Antibody Fv design against a HicB family antitoxin

The binder covers an acidic helix with exposed hydrophobic side chains, together with the neighbouring strands and loops. This surface belongs to a type II toxin-antitoxin system HicB family antitoxin from Cyanophyceae. Every structure here is predicted, and every outcome is computed from those predictions, not measured.

Target: MLNYKGYTGQLNIDIEAGLIFGRVLGIRDVVTFKGDTVVEAKQAFQDSVDDYLEFCQELGQEPD

Starting design: VH: QVQLQQSGAEVKKPGESLKISCKGSGYSFADSIIGWVRQMPGKGLEWMGIINPSNSFTRYSPSFQGQVTISADKSISTAYMQWSSLKASDTAMYYCARLNQLEVTIYYYARGYAFDIWGQGTMVTVSS VL: DIQMTQSPSTLSASVGDRVTITCRASQSIYLALAWYQQKPGKAPKLLIYQASTLYSGVPSRFSGSESGTEFTLTISSLQPDDFATYYCQQLRRSPFTFGQGTKLEIK

Folding the sequences together gives this model.
């Protein structure tokens, strides 16, 4: 479980593809991320949260 | 069934006011963004702006800022566009459309927003 | 503002042809790109969102792809129902601009 700016990211491992992927929990929007390493997946999670927050501002929506 | 039903065609003279409507049904109207798109005769699609019906937040394309007013009444599931003084150059088809987040299968930056449901359009003709 | 440059403006093709329509964004939009089909006198219909994901009910002969800021709509085997005008739209940042459109004509 990853945490960033009050959001939690759930990690899953796709062993056949050799990658880590995940989803931001507790929000209505579908926000996902992936990485080849834990470090990359963590950065992708943070980038995805930042992108989600920015787009909420574009639409006048309150973030979950 | 999810629908956006727009008001009927309008024939107007320059200087007259107009308010057209877009009524949503079959979904929770206040939970989705409504966008407006202009199409001048024989021309392409132009994004005009959006409204969040839940809080009346609006965002306009710079090309349309100050030219039209977008509003909504969520109690009757209806969005509006209005002109205070029409010009001949306002002659166009006007579409409303729902901005919705759709299912995605891609695990990278996967926000699947698109205008998935469109109204049938309102033709506005402004001539002397 | 993000400009969407669509090409070609007009494309003539025959039933059964493979056709390709391209949109280029003036800056990165990641995967925030939708494709629409519009027939004369009708509202646009969503075909593809997130650059490559087929909208429900869209025939599998339609596909989308992305390379950097270039996005491609492909129809693998053109059918009579596919003669229409096609638009891309970026949804990364307002104003949510459309491409100029590509009119796909029979011949």
């Amino acid at each position: 479980m990853l945490n960033y700016k009050g959001y939690t990211g759930q990690l899953n491992i796709d062993i056949e593809a050799g990658l880590i992927f995940g989803r931001v929990l507790g929000i209505r929007d579908v926000v996902t991320f992936k990485g080849d390493t834990v470090v990359e997946a963590k950065q992708a999670f943070q980038d995805s949260v930042d992108d989600y927050l920015e787009f909420c501002q574009e639409l006048g929506q309150e973030p979950d | 069934q999810v629908q956006l039903q727009q008001s009927g065609a309008e024939v107007k003279k320059p200087g007259e006011s107009l308010k057209i409507s877009c009524k949503g049904s079959g979904y929770s109207f206040a939970d989705s963004i409504i966008g407006w798109v202009r199409q001048m005769p024989g021309k392409g699609l132009e994004w005009m702006g959006i409204i969040n019906p839940s809080n009346s937040f609006t965002r306009y394309s710079p090309s349309f800022q100050g030219q039209v007013t977008i509003s909504a009444d969520k109690s009757i599931s209806t969005a509006y566009m209005q002109w205070s003084s029409l010009k001949a150059s306002d002659t166009a088809m006007y579409y409303c459309a729902r901005l919705n987040q759709l299912e995605v299968t891609i695990y990278y930056y996967a926000r699947g927003y698109a205008f998935d449901i469109w109204g049938q359009g309102t033709m506005v003709t402004v001539s002397s | 503002d993000i400009q969407m440059t669509q090409s070609p403006s007009t494309l003539s093709a025959s039933v059964g042809d493979r056709v390709t329509i391209t949109c280029r964004a003036s800056q990165s939009i990641y995967l925030a790109l939708a494709w629409y089909q519009q027939k004369p006198g009708k509202a646009p219909k969503l075909l593809i969102y997130q650059a490559s994901t087929l909208y429900s009910g869209v025939p599998s002969r339609f596909s989308g792809s992305e390379s950097g800021t270039e996005f491609t709509l492909t129809i693998s085997s053109l059918q009579p129902d596919d003669f229409a005008t096609y638009y891309c739209q970026q949804l990364r940042r307002s104003p949510f601009t459309f491409g100029q459109g590509t009119k796909l004509e029979i011949k």

Numbering is sequential along each chain, not by an antibody scheme. Binder residues are marked VH or VL, and unmarked residues are the target's. Each trial mutates the current lead, initially the starting design.

Trial 1 pairs VH I33D, at a residue grazing Leu59 and Gln61, with VH Y107H, at a ring resting on Phe21 and Thr32. It scores far below the current lead. No reliable complex is predicted, though a charge beside hydrophobic Leu59 may be costly.

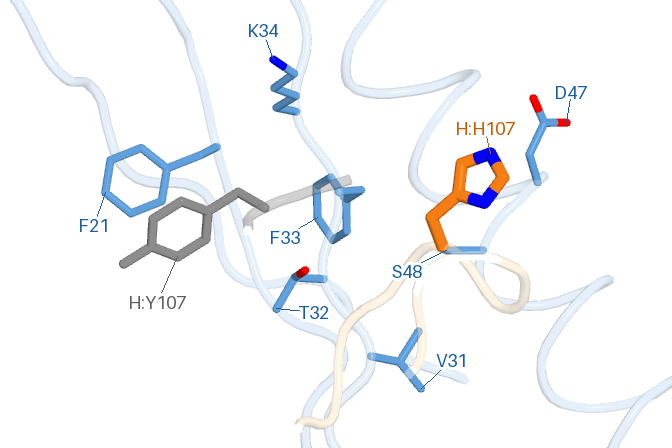
VH Y107H overlaid on the earlier pose, with the old side chain gray, the new one orange and target residues, including Phe21 and Thr32, blue. Each close-up shows one of several predicted models, with close polar atoms joined by dashes; the text goes by what most predictions agree on, which may be fewer bonds.

In trial 2, VH N52D and VL S94A replace hydrogen-bond partners of the Gly60 backbone and Glu58, respectively. The variant scores far below the lead. Its placement is uncertain, but aspartate's inability to donate a hydrogen bond could matter.

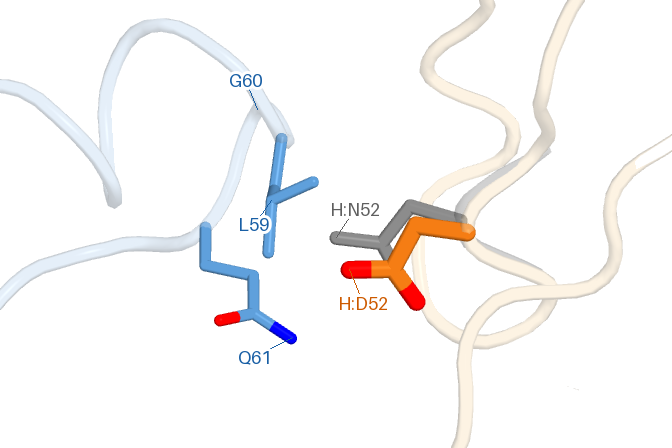
VH N52D beside Leu59, Gly60 and Gln61.

Trial 3 makes VH V104I, where valine meets Val30, and VH I106E, where isoleucine brushes Thr32. It scores about level with the lead. The Val30 contact persists, and the VH Glu106 backbone hydrogen-bonds to Thr32, apparently adding little.

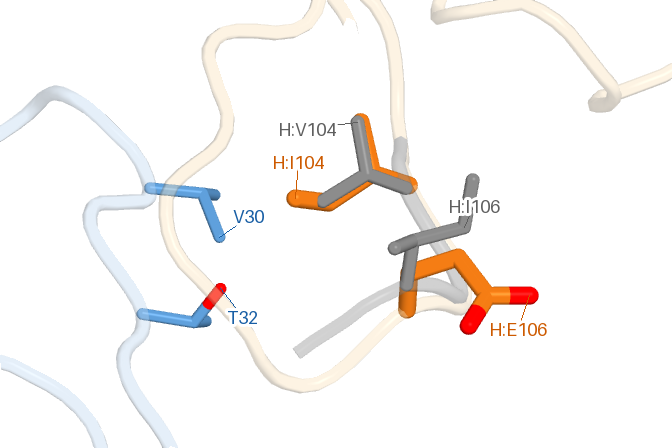
VH V104I and I106E with Val30 and Thr32.

Trial 4 combines VH F57L, at a ring covering Leu59 and Gly60, with VH Y109F, at one against Ser48. The pair scores below the lead. VH Leu57 keeps only Gly60, VH Phe109 just skims Thr32, and VH Arg59 loses its Glu58 salt bridge. Reduced packing is a plausible cause.

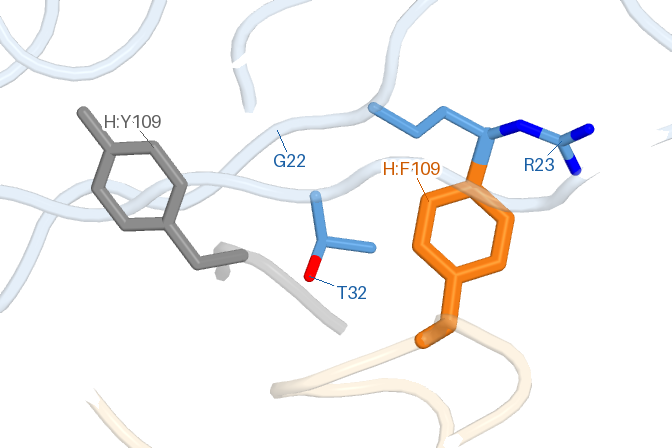
VH Y109F near Gly22, Arg23 and Thr32, with the old binder overlaid on the new pose.

In trial 5, VH R59H removes the arginine that salt-bridges Glu58 and bonds to its backbone, while VL L91M alters a faint Phe55 contact. The score hardly moves. The histidine scarcely reaches Glu58, VL Ser94 loses a bond to it, and VH Val104 leaves Val30, suggesting these contacts are dispensable here.

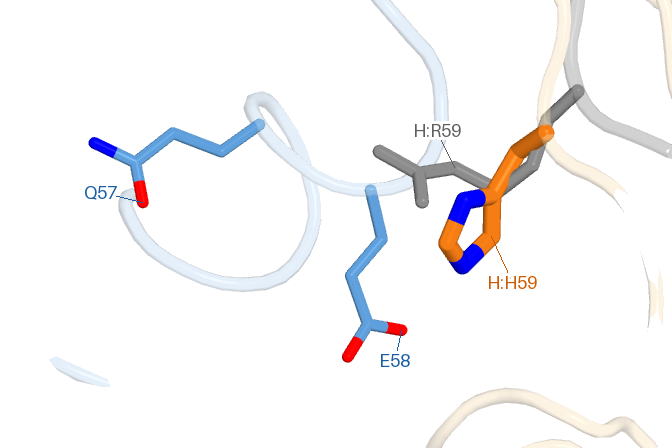
VH R59H beside Gln57 and Glu58.

Trial 6 repeats VH R59H at Glu58 and adds VH Y107W over Phe21 and Thr32. It scores roughly even with the lead. Histidine again makes little contact, while tryptophan retains Phe21, probably standing in for the old ring.

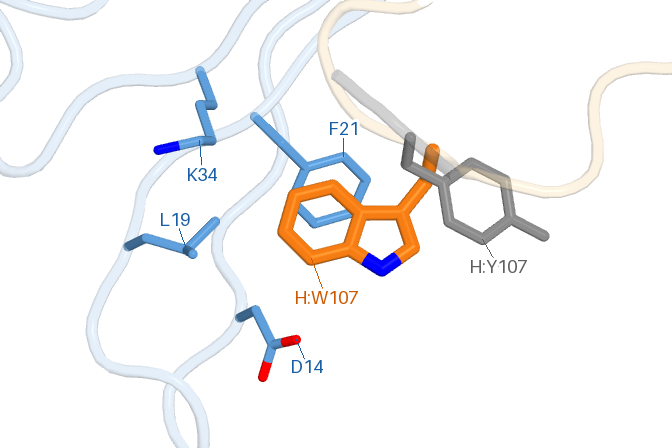
VH Y107W near Asp14, Leu19 and Phe21, with the old binder overlaid on the new pose.

Trial 7 introduces VH R111K and VL F96P. Both original residues lean on Phe55; the arginine also pairs with Asp51, and the phenylalanine covers Leu59. The result scores below the lead, without a dependable pose. Lost packing around Phe55 is one possible explanation.

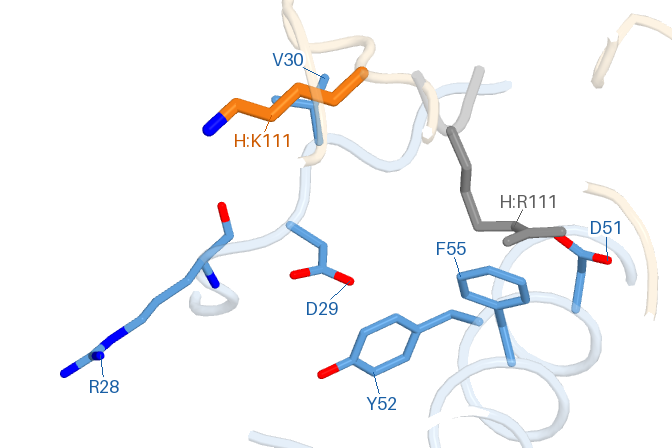
VH R111K overlaid on the earlier pose, near Asp29, Asp51 and Phe55.

Trial 8 tests VH Y107R, at the ring on Phe21 and Thr32, with VL R92Y, at a salt bridge to Asp51. It scores on a par with the lead. VL Tyr92 only grazes Asp51 and Phe55, but VH Arg107 pairs with Asp14 and VL Arg93 meets Glu58, perhaps compensating.

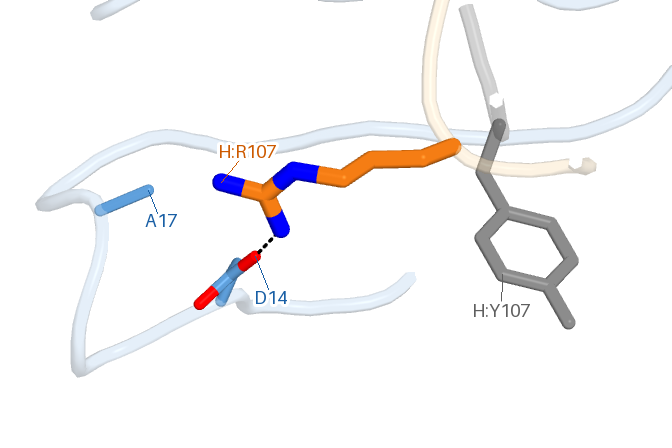
VH Y107R near Asp14 and Ala17, with the old binder overlaid on the new pose.

In trial 9, VH Y108A and VH Y109H replace tyrosines lying against Lys34 and Ser48. This scores above the lead, and both mutations are carried forward. The alanine lightly touches the strand from Thr32 to Lys34, the histidine contacts Asp47 and Ser48, and VH Arg59 gains a bond to the Gln57 backbone. Less bulk may help the loop fit between strand and helix.

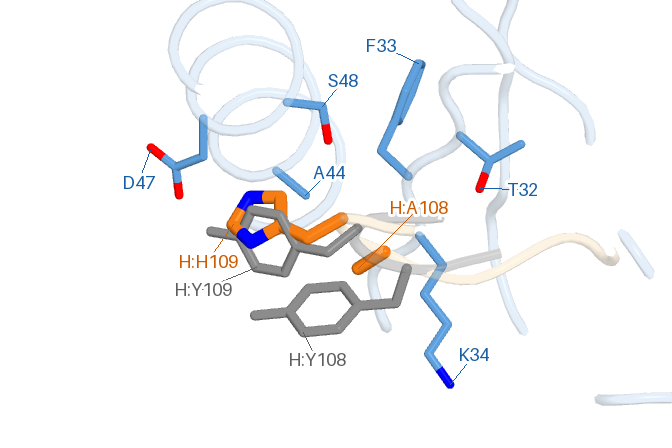
VH Y108A and Y109H with Thr32, Lys34, Asp47 and Ser48.

Trial 10 makes VH I50V, shortening a side chain set against Leu59, and VH I106P, at a slight Thr32 contact. It scores below the current lead. Valine hardly reaches Leu59 and proline only skims Gly22 and Thr32, so looser packing or a constrained loop may be responsible.

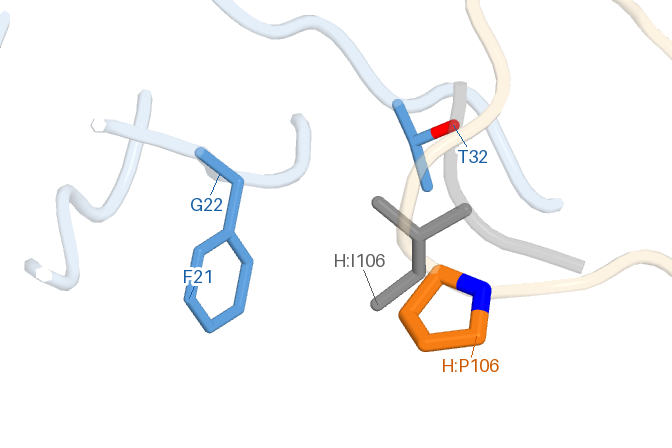
VH I106P near Phe21, Gly22 and Thr32.

Trial 11 joins VH F57H, at the ring spanning Glu58 to Gly60, with VH Y107H, where tyrosine now just brushes Thr32 and Phe33. The variant scores below the lead. VH His57 keeps some packing and bonds to the Gln57 and Glu58 backbones, but VH Arg59 loses its Glu58 backbone bond and VH His107 finds no stable partner. The new bonds seem not to repay the losses.

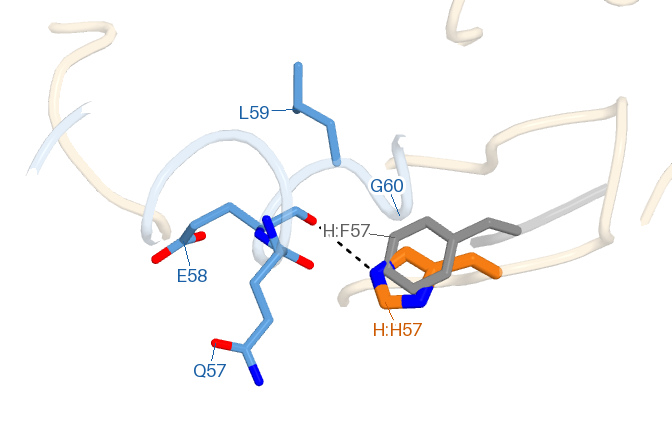
VH F57H alongside Gln57 through Gly60.

In trial 12, VH H109S replaces the histidine on Asp47 and Ser48, and VH A110G trims an alanine lying loosely along Val30 to Thr32. Scoring above the lead, the pair is kept. VH Ser109 hydrogen-bonds to the Lys34 backbone, and the VH Gly110 backbone to Ser48 and the Thr32 backbone. VH Tyr107 gains Leu19 and VL Tyr30 gains Ala44 and Asp47, though VH Asn52 releases Gly60. Small residues probably let the main chain approach the strand edge.

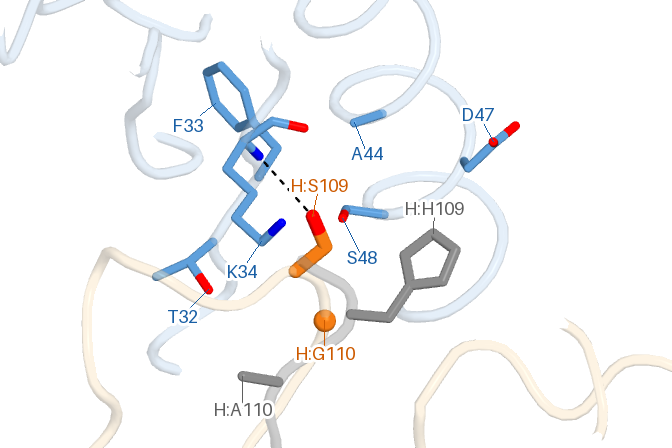
VH H109S and A110G with Thr32, Lys34, Asp47 and Ser48.

Trial 13 combines VH F57V, over Leu59 and Gly60, with VH R59F, at the arginine bonded to Gln57 and Glu58. It scores far below the current lead. Valine retains only Gly60, and although VH Phe59 lies along Glu58 to Gly60, the arginine's polar bonds vanish, as does one from VL Ser94. Since VH R59H was tolerated earlier, the missing salt bridge alone seems an insufficient reason.

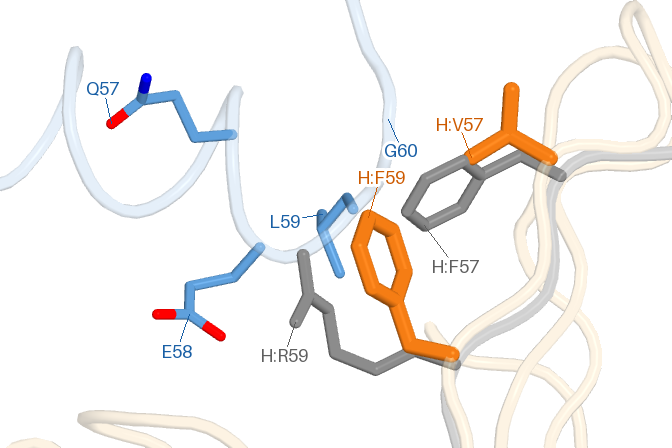
VH F57V and R59F alongside Gln57 through Gly60.

Trial 14 makes VH Q101L and VH Y113F. The glutamine touches Asp29 and bonds to the Val30 backbone; the tyrosine bonds to Asp29 and rests on Phe55. Together they score far below the lead. Some packing survives, but both hydrogen bonds disappear, along with those from VL Tyr30 to Ala44 and Ser48. Covering Asp29 without a polar partner is likely unfavorable.

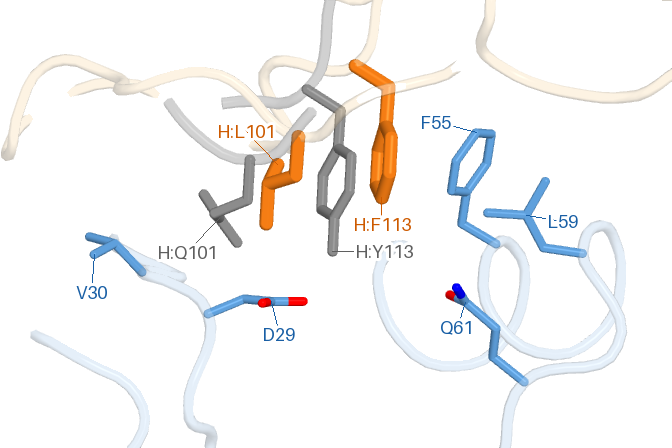
VH Q101L and Y113F with Asp29, Val30 and Phe55.

In trial 15, VH F57P removes the ring on Leu59 and Gly60, and VL Y30N replaces a tyrosine bonded to Ala44 and Ser48 and lying across Asp47 and Asp51. This scores far below the lead. Proline merely grazes Gly60, asparagine offers just a bond to Asp51, and VH Arg59 loses its hold on the target backbone. Lost aromatic coverage at either site could explain the drop.

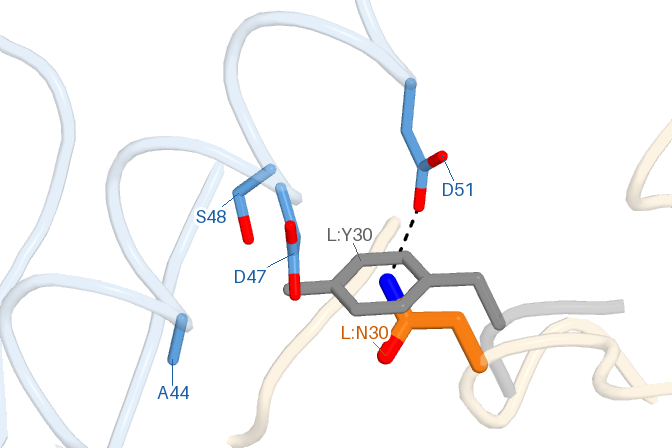
VL Y30N with Ala44, Asp47, Ser48 and Asp51.

Trial 16 revisits VH I106E, where isoleucine now sits on Phe21, and VL S94A, where serine bonds to Glu58 through side chain and backbone. It scores above the lead and replaces it. The glutamate keeps Phe21 and salt-bridges Arg23, VH Tyr107 regains Phe21, and the alanine preserves the backbone bond. That salt bridge was absent in trial 3, so the remodelled loop may have brought Arg23 within reach, though neither mutation is tested alone.

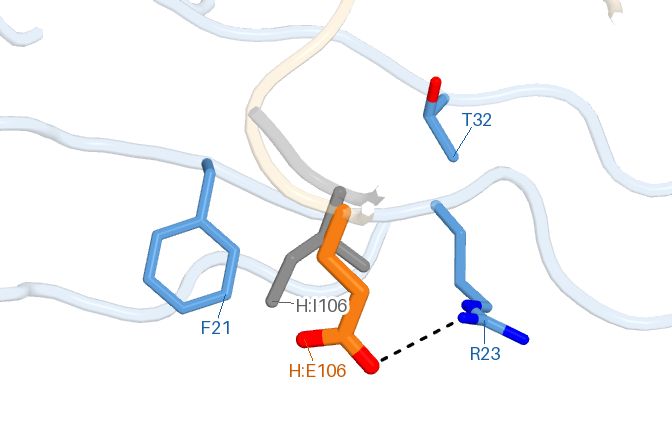
VH I106E with Phe21, Arg23 and Thr32.

Trial 17 makes VH A108V and VH G110R, at residues whose backbones both bond to Thr32. The variant scores far below the current lead. Arginine contacts Ser48 and Asp51, but the Thr32 bonds and the link from VH Ser109 to Lys34 are gone. The added bulk probably lifts the loop off the strand.

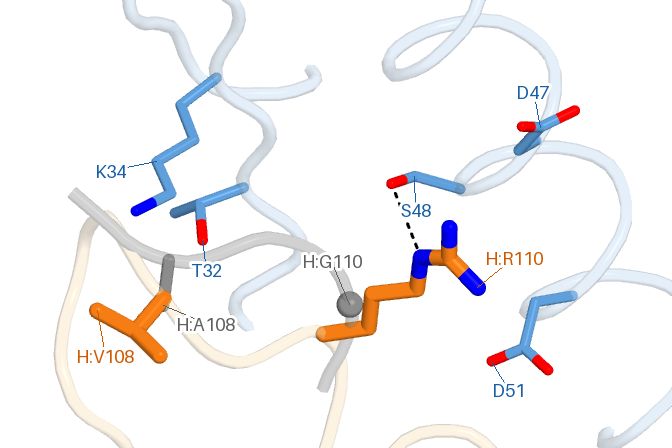
VH A108V and G110R with Thr32, Lys34, Ser48 and Asp51.

The best design comes from trial 16 and carries VH I106E, Y108A, Y109S and A110G, plus VL S94A. It scores far above the start, with a confidently predicted interface.

Final design: VH: QVQLQQSGAEVKKPGESLKISCKGSGYSFADSIIGWVRQMPGKGLEWMGIINPSNSFTRYSPSFQGQVTISADKSISTAYMQWSSLKASDTAMYYCARLNQLEVTEYASGRGYAFDIWGQGTMVTVSS VL: DIQMTQSPSTLSASVGDRVTITCRASQSIYLALAWYQQKPGKAPKLLIYQASTLYSGVPSRFSGSESGTEFTLTISSLQPDDFATYYCQQLRRAPFTFGQGTKLEIK

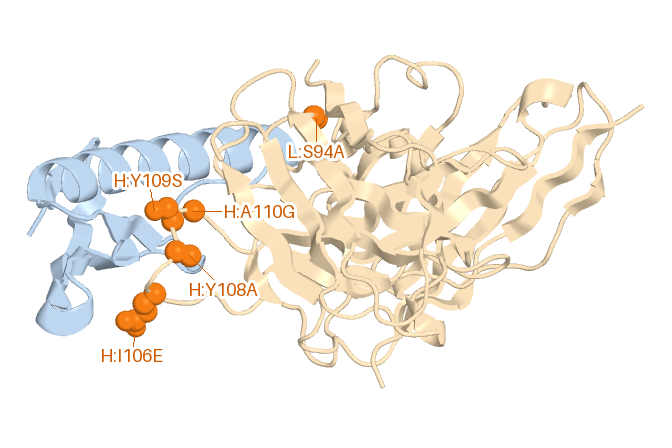
The final complex, with the target pale blue, the binder pale orange and side chains that differ from the start as orange spheres.

Along the target's strand, the predictions favor small residues, VH Ala108, Ser109 and Gly110, that allow hydrogen bonds to Thr32 and Lys34. With that loop in place, VH Glu106 suits Arg23, and VH Tyr107 covers Leu19 and Phe21. Around Phe55 and Leu59 they favor hydrophobic packing from VH Ile33, Ile50, Phe57 and Leu99 and VL Phe96. The polar surface calls for hydrogen-bonding side chains: VH Gln101 and Tyr113 at Asp29 and Val30, and VL Tyr30 on the helix. VH Arg59 and Arg111 and VL Arg92 and Arg93 complement the helix's acids, although VH Arg59 and VL Arg92 tolerate some substitution.

Because mutations came in pairs, individual effects remain inferences. The predictions argue against bulk at VH 108 to 110, charge beside Leu59, stripping polar groups near Asp29, and giving up the aromatic residues VH Phe57, VL Tyr30 or VL Phe96.